Trial-by-trial redesign of a nanobody against an acyl carrier protein

The target is the acyl carrier protein from Streptomyces, a member of the family of small proteins that carry growing acyl chains during biosynthesis; the sequence shown may be one domain of it. The binder is a nanobody of 114 residues, which meets its target mainly through three loops, CDR1, CDR2 and CDR3. Every structure and every ranking described here was computed, not measured, so whether any of these designs really binds is unknown. Residues are numbered sequentially along each chain as shown, not by an antibody numbering scheme.

Target sequence: MTDQPLVARLEALLRDHFEIAPEAVRPEATFRELEIDSLAMAEILAILEDEDGISLPPTLPGLGGDTTLADGFRIIAEAAAQPQGETAGAAR

Starting nanobody sequence: QVQLVETGGGLVQPGGSLRLSCTASGFTVGLAYMTWYRQAPGKQRELVAVIEPISGRTNYTDSVRGRFTISRDNTKNMVYLQMNSLKPEDTAVYYCNVAGGDSWGQGTQVTVSS

Structure prediction before any mutation:
């Protein structure tokens, strides 16, 4: 995984907000294995936009319950790093 | 530009039913985590239901599970919330959005009162 502030933030959310044991937060684990369901996923995305001001596009291809943490964090981090300006993710 | 328009709210007696509709533009609802939220006066907006991209699997908060059903029509780019067995506690302005979206519609008022 890249050493990015957003990845560290996502790890902290899993550990602190969803109370997942640090040893279970491994890159090869899936969101489903950690019992992160669709409500939890929606909450994570909302927290990032509400609390961290992170603008994401409305669709995030490849992000789901069967996604590994490594891939999911990468998908979110790459989406956050892209110019979002005048596209569907330009809500802010 | 992401836009959401909610319709279908109204005044209904306890035990009644309503169906809310959400027209989305600027993105494809079937590829997004689509959600319904509600906000009662003096309270924070709360998540009520979600429908997953592609698979269409749904999930609900405990307070509405078994009474509310989220669904979508990908050909019309619309999302729905069927609300049955309504209670006074369900009184709120209802909003649809993409999960984590910052572009909010005006919402639609649901009032459950005898």

In the modelled complex, the starting design sat on a surface made of helix residues, among them Ser38, Leu39, Met41, Ala42, Leu45 and Glu49, and a loop running from Ser55 to Asp66. From the binder's CDR1, Phe27 packed on the target's Pro58, Leu31 on Thr59, and Tyr33 on Ser38 and Met41, with a hydrogen bond from the Tyr33 side chain to the backbone of Leu63. From CDR2, Val50 lay on Ser38 and Leu39, Glu52 lay on Ser38, and Asn59 hydrogen-bonded to Asp37 while packing on Leu39. Arg57 stood near the target's Arg32, a residue of like charge. From CDR3, Val98 met Pro58, and Ala99 met Ala42 and Leu45. Two framework residues, Val2 and Leu47, touched Pro58 and Leu39. This design was the first template, the running best against which each trial was compared.

The first trial placed serine in place of Thr35 in CDR1, and asparagine in place of Gly100 and histidine in place of Gly101 in CDR3. The variant ranked far lower, and the template stayed as it was. In the template these three residues made only glancing contact, Thr35 with the target's Ala42 and the two glycines with the helix around Glu49. The variant was given no dependable position on the target, so the contacts cannot show which edit did the harm.

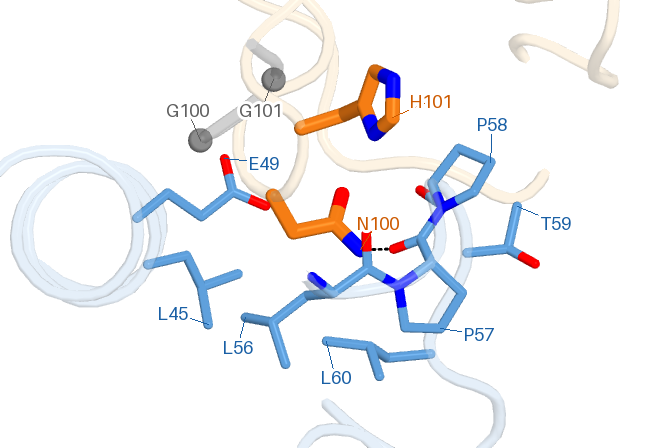
Asparagine in place of Gly100 and histidine in place of Gly101, near the target's Leu45, Glu49 and Pro58; the old side chains are gray, the new ones orange and the target's residues blue. Each close-up shows one of several predicted models, with close polar atoms joined by dashes; the text follows the consensus of the predictions, so the two can differ.

The second trial placed phenylalanine in place of Tyr33 in CDR1, aspartate in place of Glu52 in CDR2, and serine in place of Asp102 in CDR3. It was a better predicted binder, and all three edits entered the template. Phe33 gave up the tyrosine's hydrogen bond but packed on Leu63 as well as on Ser38 and Met41. Asp52 hydrogen-bonded to Ser38, which Glu52 had only packed against. The backbones of Ser102 and its neighbor Gly101 now hydrogen-bonded to the target's Glu49, and the Gly101 backbone also paired with that of Leu56. Removing a negative charge from beside Glu49 probably helped, though the three edits were not tested apart.

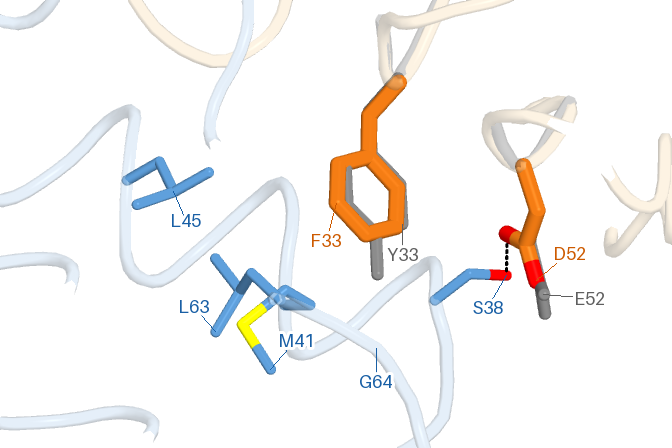
Phenylalanine in place of Tyr33 and aspartate in place of Glu52, near the target's Ser38, Met41 and Leu63.

The third trial placed aspartate in place of Leu31 in CDR1, alanine in place of Val50 in CDR2, and lysine in place of Gly101 in CDR3. Predicted affinity rose again, and these edits too were carried forward. Asp31 packed on Thr59 just as the leucine had. Ala50 kept its contact with Ser38 and Leu39 and added a hydrogen bond from its backbone to Ser38. Lys101 lost the glycine's backbone bonds, but its side chain hydrogen-bonded to Ser55 and to the backbone of Leu56 and packed on Pro58. Around them, Phe27 reached Thr59, and Phe33 and Asp52 reached Gly64, while Asp52 lost its bond to Ser38. The long, polar-tipped lysine plausibly contributed, but no single edit can be credited.

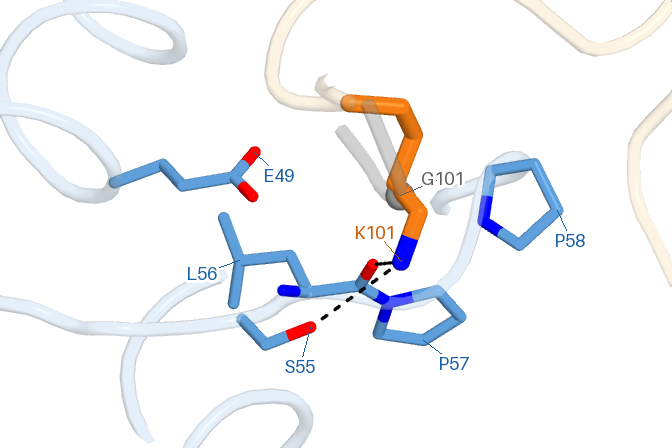
Lysine in place of Gly101, near the target's Ser55, Leu56 and Pro58.

The next trial made one edit, tyrosine in place of Asp31 in CDR1. The variant was predicted to bind far more weakly, and the template kept its aspartate. The new side chain still packed on the target's Thr59, so the local contact does not account for the fall. The losses lay in CDR2: Asp52 no longer touched Gly64 or hydrogen-bonded to the backbone of Gly65, and Ile54 no longer packed on Gly62. The larger ring may have disturbed how the neighboring loop settled.

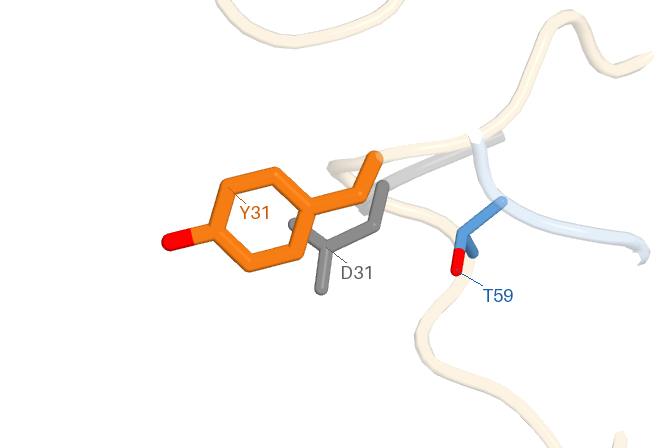
Tyrosine in place of Asp31, near the target's Thr59.

The same position was edited again, with glutamine in place of Asp31. The ranking was about the same, and the template was left unchanged. Glutamine, like aspartate, packed on Thr59, and no other contact was reported to change. Since glutamine is polar but uncharged, the negative charge at position 31 seems to matter little.

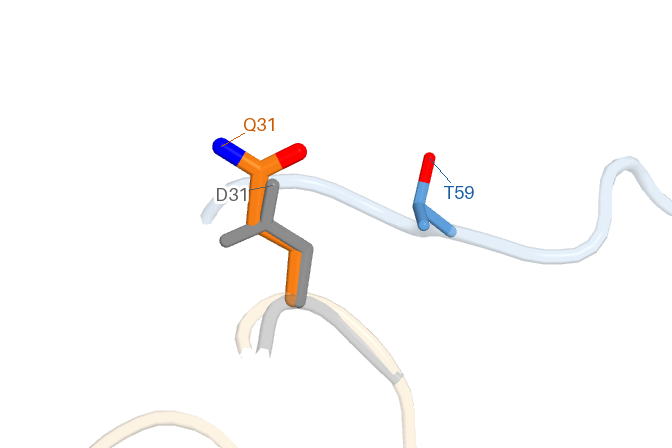
Glutamine in place of Asp31, near the target's Thr59.

In CDR3, the next trial placed leucine in place of Ala99. It was a poorer predicted binder, and alanine stayed. Ala99 had packed on the target's Ala42 and Leu45; leucine kept Leu45, lost Ala42 and leaned on Pro58 instead. Nearby, Lys101 lost its hydrogen bond to Ser55. Leucine is just as nonpolar as alanine, so its greater size is the likelier problem.

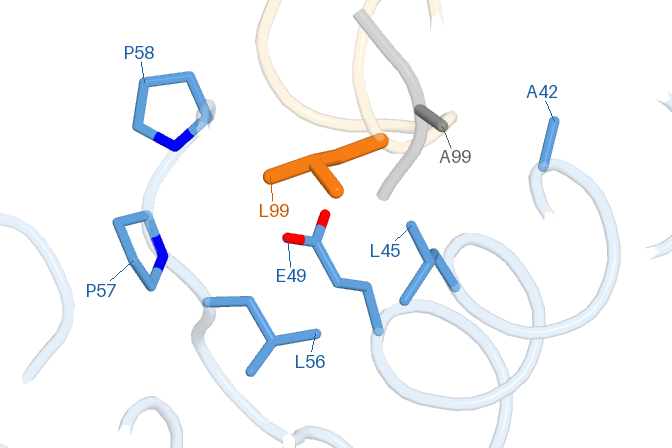
Leucine in place of Ala99, near the target's Ala42, Leu45 and Pro58.

One residue further along CDR3, the following trial placed alanine in place of Gly100. This variant ranked higher and became the new template. Gly100 had made only slight contact with Leu45, Ala46 and Glu49, whereas Ala100 packed on the target's Leu56, Pro58 and Leu60. The backbone of Asn59 also gained a hydrogen bond to Ser38, while Lys101 lost its bond to the backbone of Leu56. Because this was a single edit, the gain belongs to it, and the likely reason is the added methyl group, which gave a nonpolar patch something to pack against.

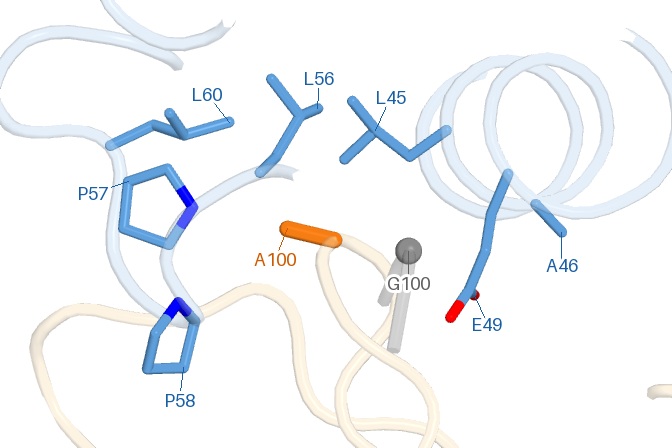
Alanine in place of Gly100, near the target's Leu56, Pro58 and Leu60.

The next trial placed serine in place of Asp31, glutamate in place of Asp52, and tryptophan in place of Lys101. Predicted affinity fell far below the template's, which was kept. In the template, Asp31 packed on Thr59, Asp52 packed on Gly64 and hydrogen-bonded through its side chain to the backbone of Gly65, and Lys101 packed on Pro58. No trustworthy placement came out for the variant, so the contacts cannot apportion the loss among the three edits.

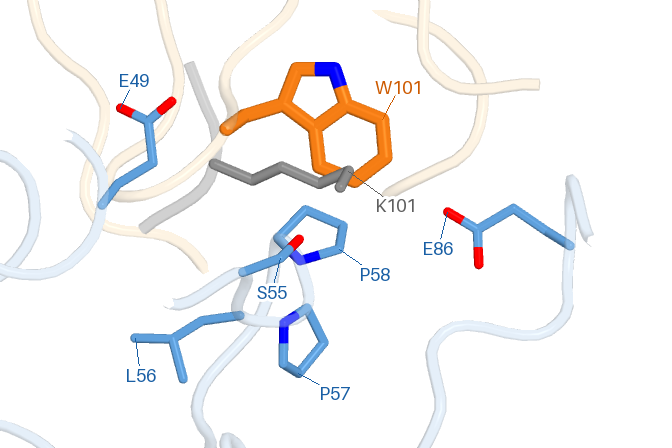
Tryptophan in place of Lys101, near the target's Ser55, Leu56 and Pro58.

Another trial placed tyrosine in place of Phe33, glutamate in place of Pro53, and glycine in place of Ser102. It ranked far lower and was set aside. Phe33 had packed on Ser38, Met41, Leu63 and Gly64, and Pro53 had only grazed Leu63. Ser102 had hydrogen-bonded to Glu49 through both its backbone and its side chain, and glycine has no side chain with which to make the second bond. That loss may have contributed, but the model could not place the variant reliably.

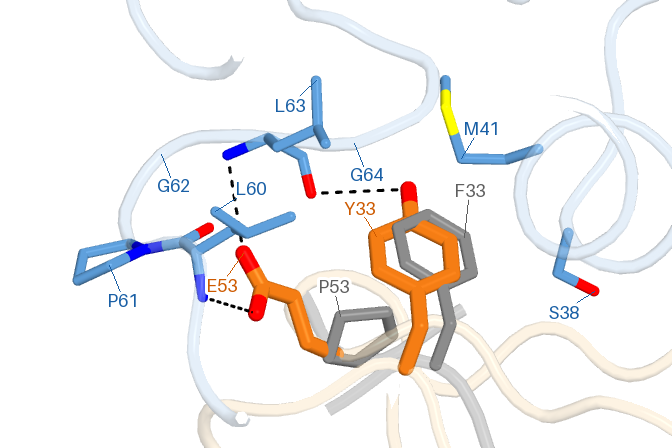
Tyrosine in place of Phe33 and glutamate in place of Pro53, near the target's Ser38, Met41, Leu63 and Gly64.

The following trial placed asparagine in place of Asp31, alanine in place of Pro53, and glycine in place of Ala99. The result was a much poorer predicted binder, and the template stood. Of the three original residues, Ala99 had the most to lose, since its methyl group packed on Ala42 and Leu45 and glycine has none. That is a reasonable suspicion rather than a finding, because the edits came together and the variant had no settled pose.

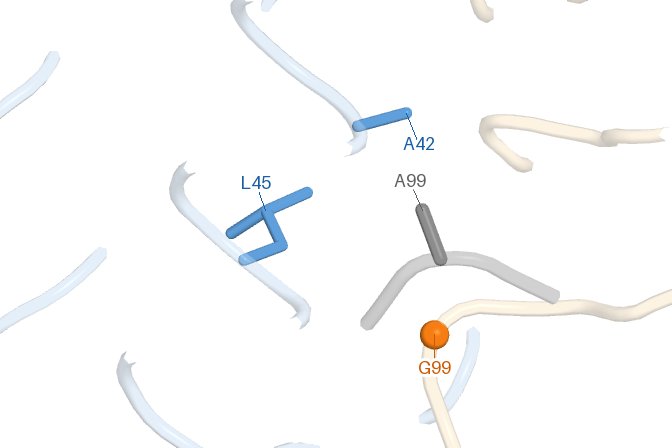
Glycine in place of Ala99, laid onto the earlier design's pose, near the target's Ala42 and Leu45.

A single edit in CDR2 came next, tyrosine in place of Asp52. The variant was predicted to bind far more weakly, and aspartate was retained. Asp52 had packed on Gly64 and hydrogen-bonded to the backbone of Gly65. With tyrosine there, the predicted complex lost any well-defined arrangement. A bulky aromatic ring is a poor stand-in for a small, charged side chain, which probably explains the drop.

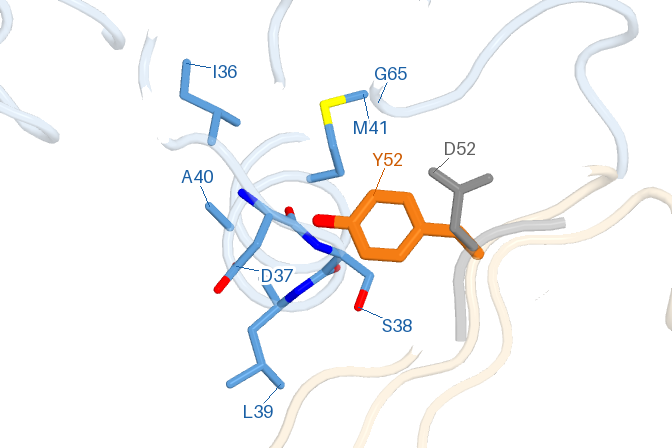
Tyrosine in place of Asp52, laid onto the earlier design's pose, near the target's Ser38, Leu39 and Gly65.

The next trial placed leucine in place of Phe27, leucine in place of Ile51, and glutamate in place of Asp52. It ranked far below the template, which did not change. Phe27 had packed on Pro58 and Thr59, Ile51 had only brushed Ser38, and Asp52 had held Gly64 and the backbone of Gly65. Glutamate keeps the charge of aspartate but is longer, and leucine lacks the ring of phenylalanine. With no reliable pose, the contacts do not show which change mattered.

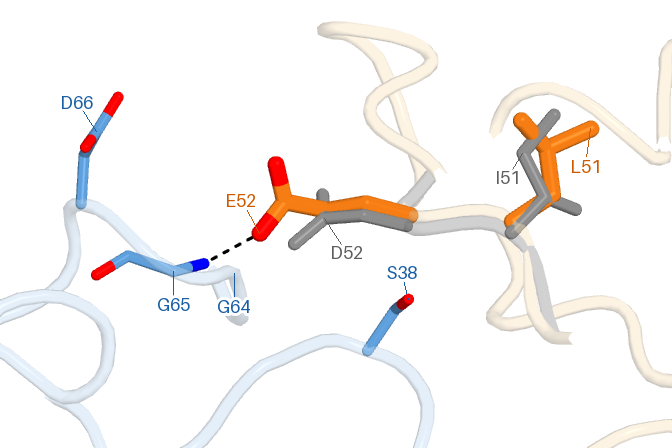
Glutamate in place of Asp52 and leucine in place of Ile51, near the target's Ser38, Gly64 and Gly65.

Another group of edits placed isoleucine in place of Asp31, isoleucine in place of Ala50, and asparagine in place of Arg57. Predicted affinity was far lower, and none of the edits was kept. In the template, Arg57 formed a salt bridge with the target's Asp66 and packed on Arg32, despite the like charge there. Asparagine is neutral and cannot form that salt bridge, a likely part of the loss. The other two edits may have contributed as well, and the variant's own contacts could not be read.

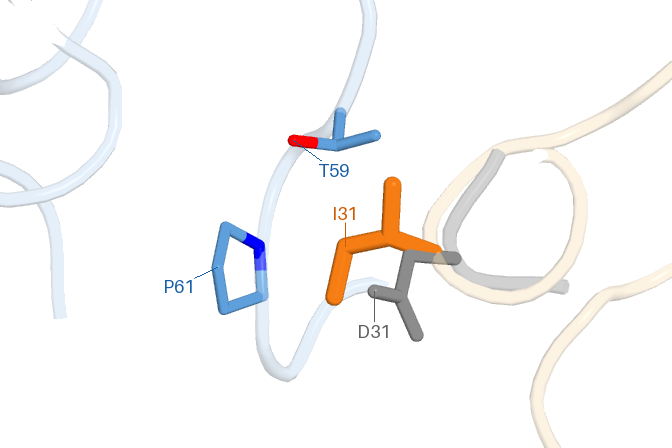
Isoleucine in place of Asp31, laid onto the earlier design's pose, near the target's Thr59 and Pro61.

The trial after that placed leucine in place of Phe27, serine in place of Ala50, and threonine in place of Val98. The variant was a far poorer predicted binder, and the template remained. Phe27 and Val98 had both packed on Pro58, and Ala50 had packed on Ser38 and Leu39. Serine and threonine bring polar hydroxyl groups to spots where nonpolar side chains had packed, which may have weakened the fit. The model settled on no clear pose, so the edits cannot be separated.

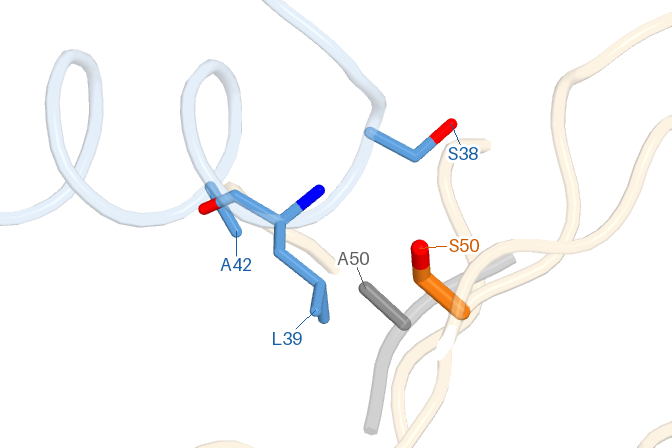
Serine in place of Ala50, near the target's Ser38, Leu39 and Ala42.

The next trial placed asparagine in place of Phe27, serine in place of Asn59, and valine in place of Ser102. It ranked far lower, and the template was kept. Here the new contacts could be read. Asn27 held no steady contact with the target. Ser59 still touched Asp37 and hydrogen-bonded to the backbones of Ser38 and Leu39, but it lost the asparagine's bonds to the Asp37 and Ser38 side chains and its packing on Leu39. Val102 lost both bonds to Glu49, as expected of a nonpolar side chain in the case of the side-chain bond. Lys101 gained a salt bridge with the target's Asp50, yet it and Ala100 came away from Pro58.

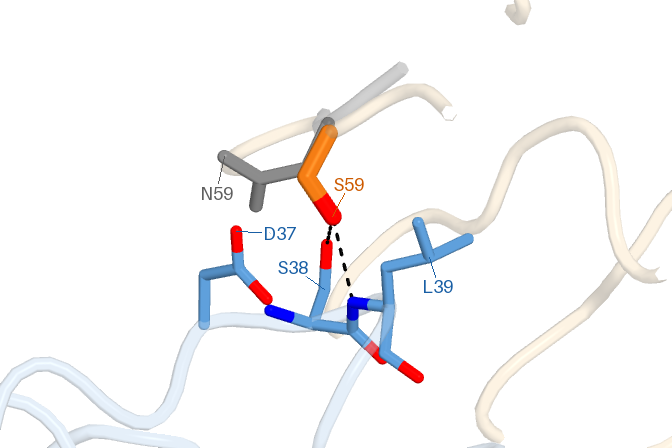
Serine in place of Asn59, near the target's Asp37, Ser38 and Leu39.

The following trial placed alanine in place of Thr35, tyrosine in place of Ala99, and glutamate in place of Ser102. The variant was predicted to bind much more weakly, and the template was unchanged. Thr35 had barely met Ala42, Ala99 had packed on Ala42 and Leu45, and Ser102 had hydrogen-bonded to Glu49. Glutamate at position 102 would set a negative charge near another one, a plausible source of trouble. The pose was too uncertain to confirm it or to rule out the other edits.

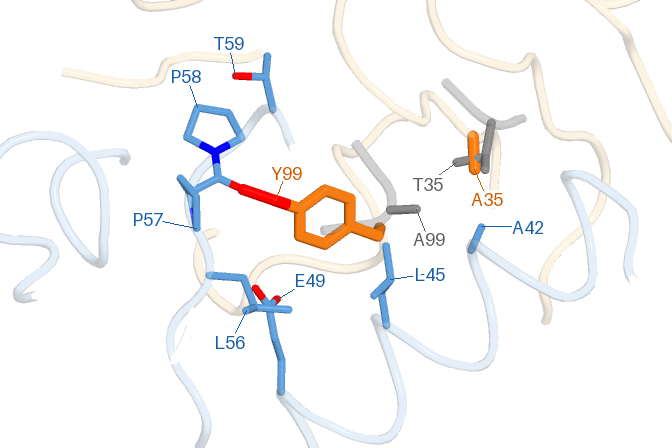
Tyrosine in place of Ala99 and alanine in place of Thr35, near the target's Ala42, Leu45 and Pro58.

Three tyrosines made up the next trial, in place of Phe27, Phe33 and Ser102. The variant ranked lower, though not drastically, and the template was retained. Tyr27 and Tyr33 kept all the packing of the phenylalanines, and Tyr33 added a hydrogen bond to the backbone of Gly65. Tyr102 packed on Ala46 and hydrogen-bonded to Asp50, but both of the serine's bonds to Glu49 were gone. That exchange is the clearest loss in the contacts and may account for the result.

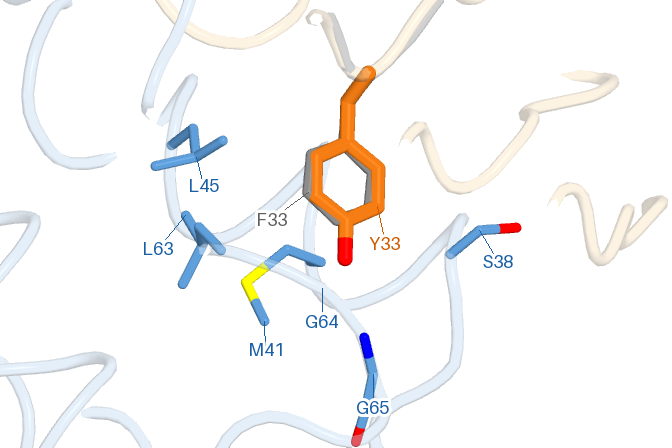
Tyrosine in place of Phe33, near the target's Ser38, Met41, Leu63 and Gly65.

Another trial placed asparagine in place of Phe27, histidine in place of Thr58, and histidine in place of Asn59. It fell far below the template in predicted affinity, and no edit was carried forward. Thr58 had only skimmed Ser38, but Phe27 had packed on Pro58 and Thr59, and Asn59 had bonded to Asp37 and Ser38 while packing on Leu39. Replacing a nonpolar ring with polar asparagine probably cost contact at Pro58. The variant had no firm pose, so the share due to each histidine is unknown.

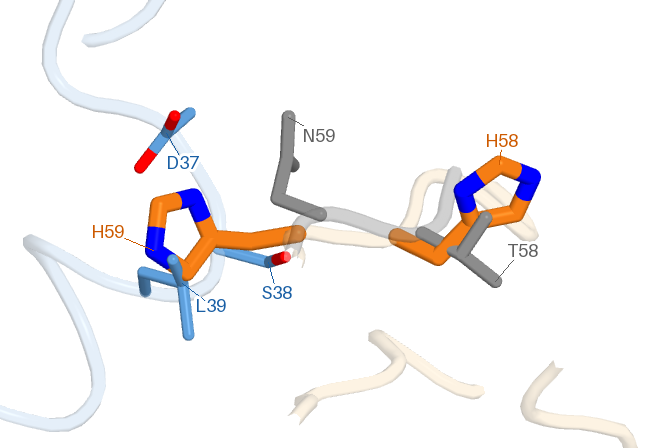
Histidine in place of Asn59 and of Thr58, laid onto the earlier design's pose, near the target's Asp37, Ser38 and Leu39.

The last trial placed threonine in place of Ile51 in CDR2. Its ranking was essentially level with the template's, which therefore stood. Both side chains made only marginal contact with the target's Ser38, so a change in polarity had little to act on.

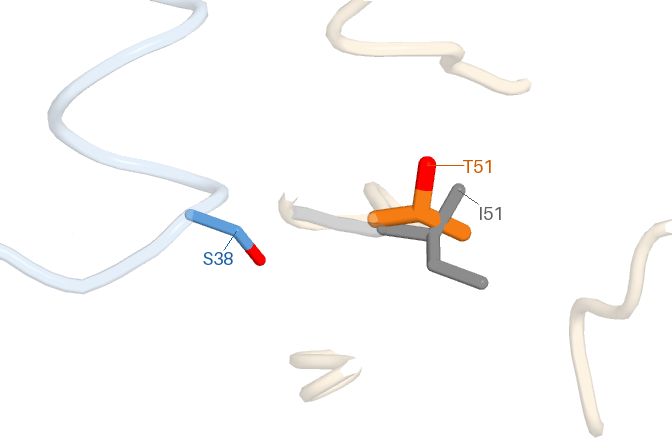
Threonine in place of Ile51, near the target's Ser38.

The overall best was thus the design that gained alanine in place of Gly100. It differs from the start at seven positions, carrying Asp31, Phe33, Ala50, Asp52, Ala100, Lys101 and Ser102, and it ranked far higher than the starting design.

Final nanobody sequence: QVQLVETGGGLVQPGGSLRLSCTASGFTVGDAFMTWYRQAPGKQRELVAAIDPISGRTNYTDSVRGRFTISRDNTKNMVYLQMNSLKPEDTAVYYCNVAAKSSWGQGTQVTVSS

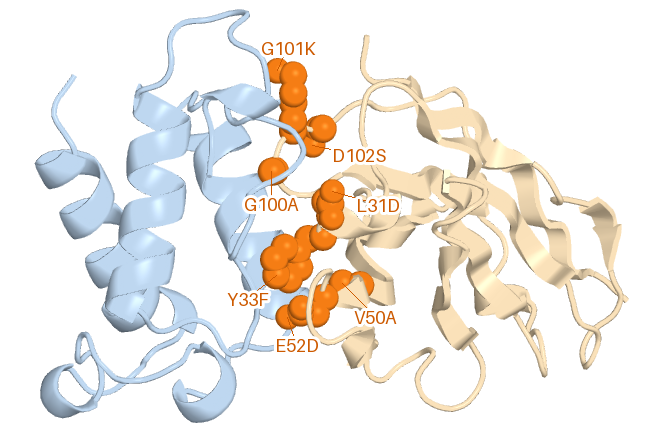
The whole final complex, with the target in pale blue, the binder in pale orange, and the side chains that differ from the start as orange spheres.

Taken together, the predictions favor a binder that matches three parts of this target. The first is the nonpolar loop around Pro58, which calls for compact or aromatic nonpolar side chains. Phe27, Val98 and Ala100 fill that role, and alanine at 100 is the best supported, having been tested alone against glycine. At position 27, tyrosine kept the contacts, while leucine and asparagine appeared only in groups that ranked far lower. Lys101 also packs here, but it arrived with other edits.

The second is the helix face from Asp37 to Leu45 with the nearby loop at Leu63 to Asp66. Position 33 wants an aromatic ring, and both phenylalanine and tyrosine could pack there. Position 99 wants alanine, since leucine alone ranked lower. A small residue suits position 50, although the starting valine was also accommodated. Asn59, with polar groups to bond Asp37 and Ser38, and Arg57, with a positive charge for Asp66, look valuable, but their replacements were tested only in company. Aspartate suits position 52: tyrosine alone was far worse, and glutamate, though present at the start, later appeared only in failing groups.

The third is Glu49, where a small hydrogen-bonding residue such as Ser102 is favored and a negative charge is best avoided, again with the doubt that its replacements were never tested alone. Elsewhere there is more freedom. Position 31 accepted aspartate or glutamine equally but not tyrosine, and position 51 accepted isoleucine or threonine. The main things to avoid, as far as these predictions go, are bulky rings at positions 31 and 52, a side chain larger than alanine at position 99, and the loss of polar partners for Asp37, Ser38 and Glu49.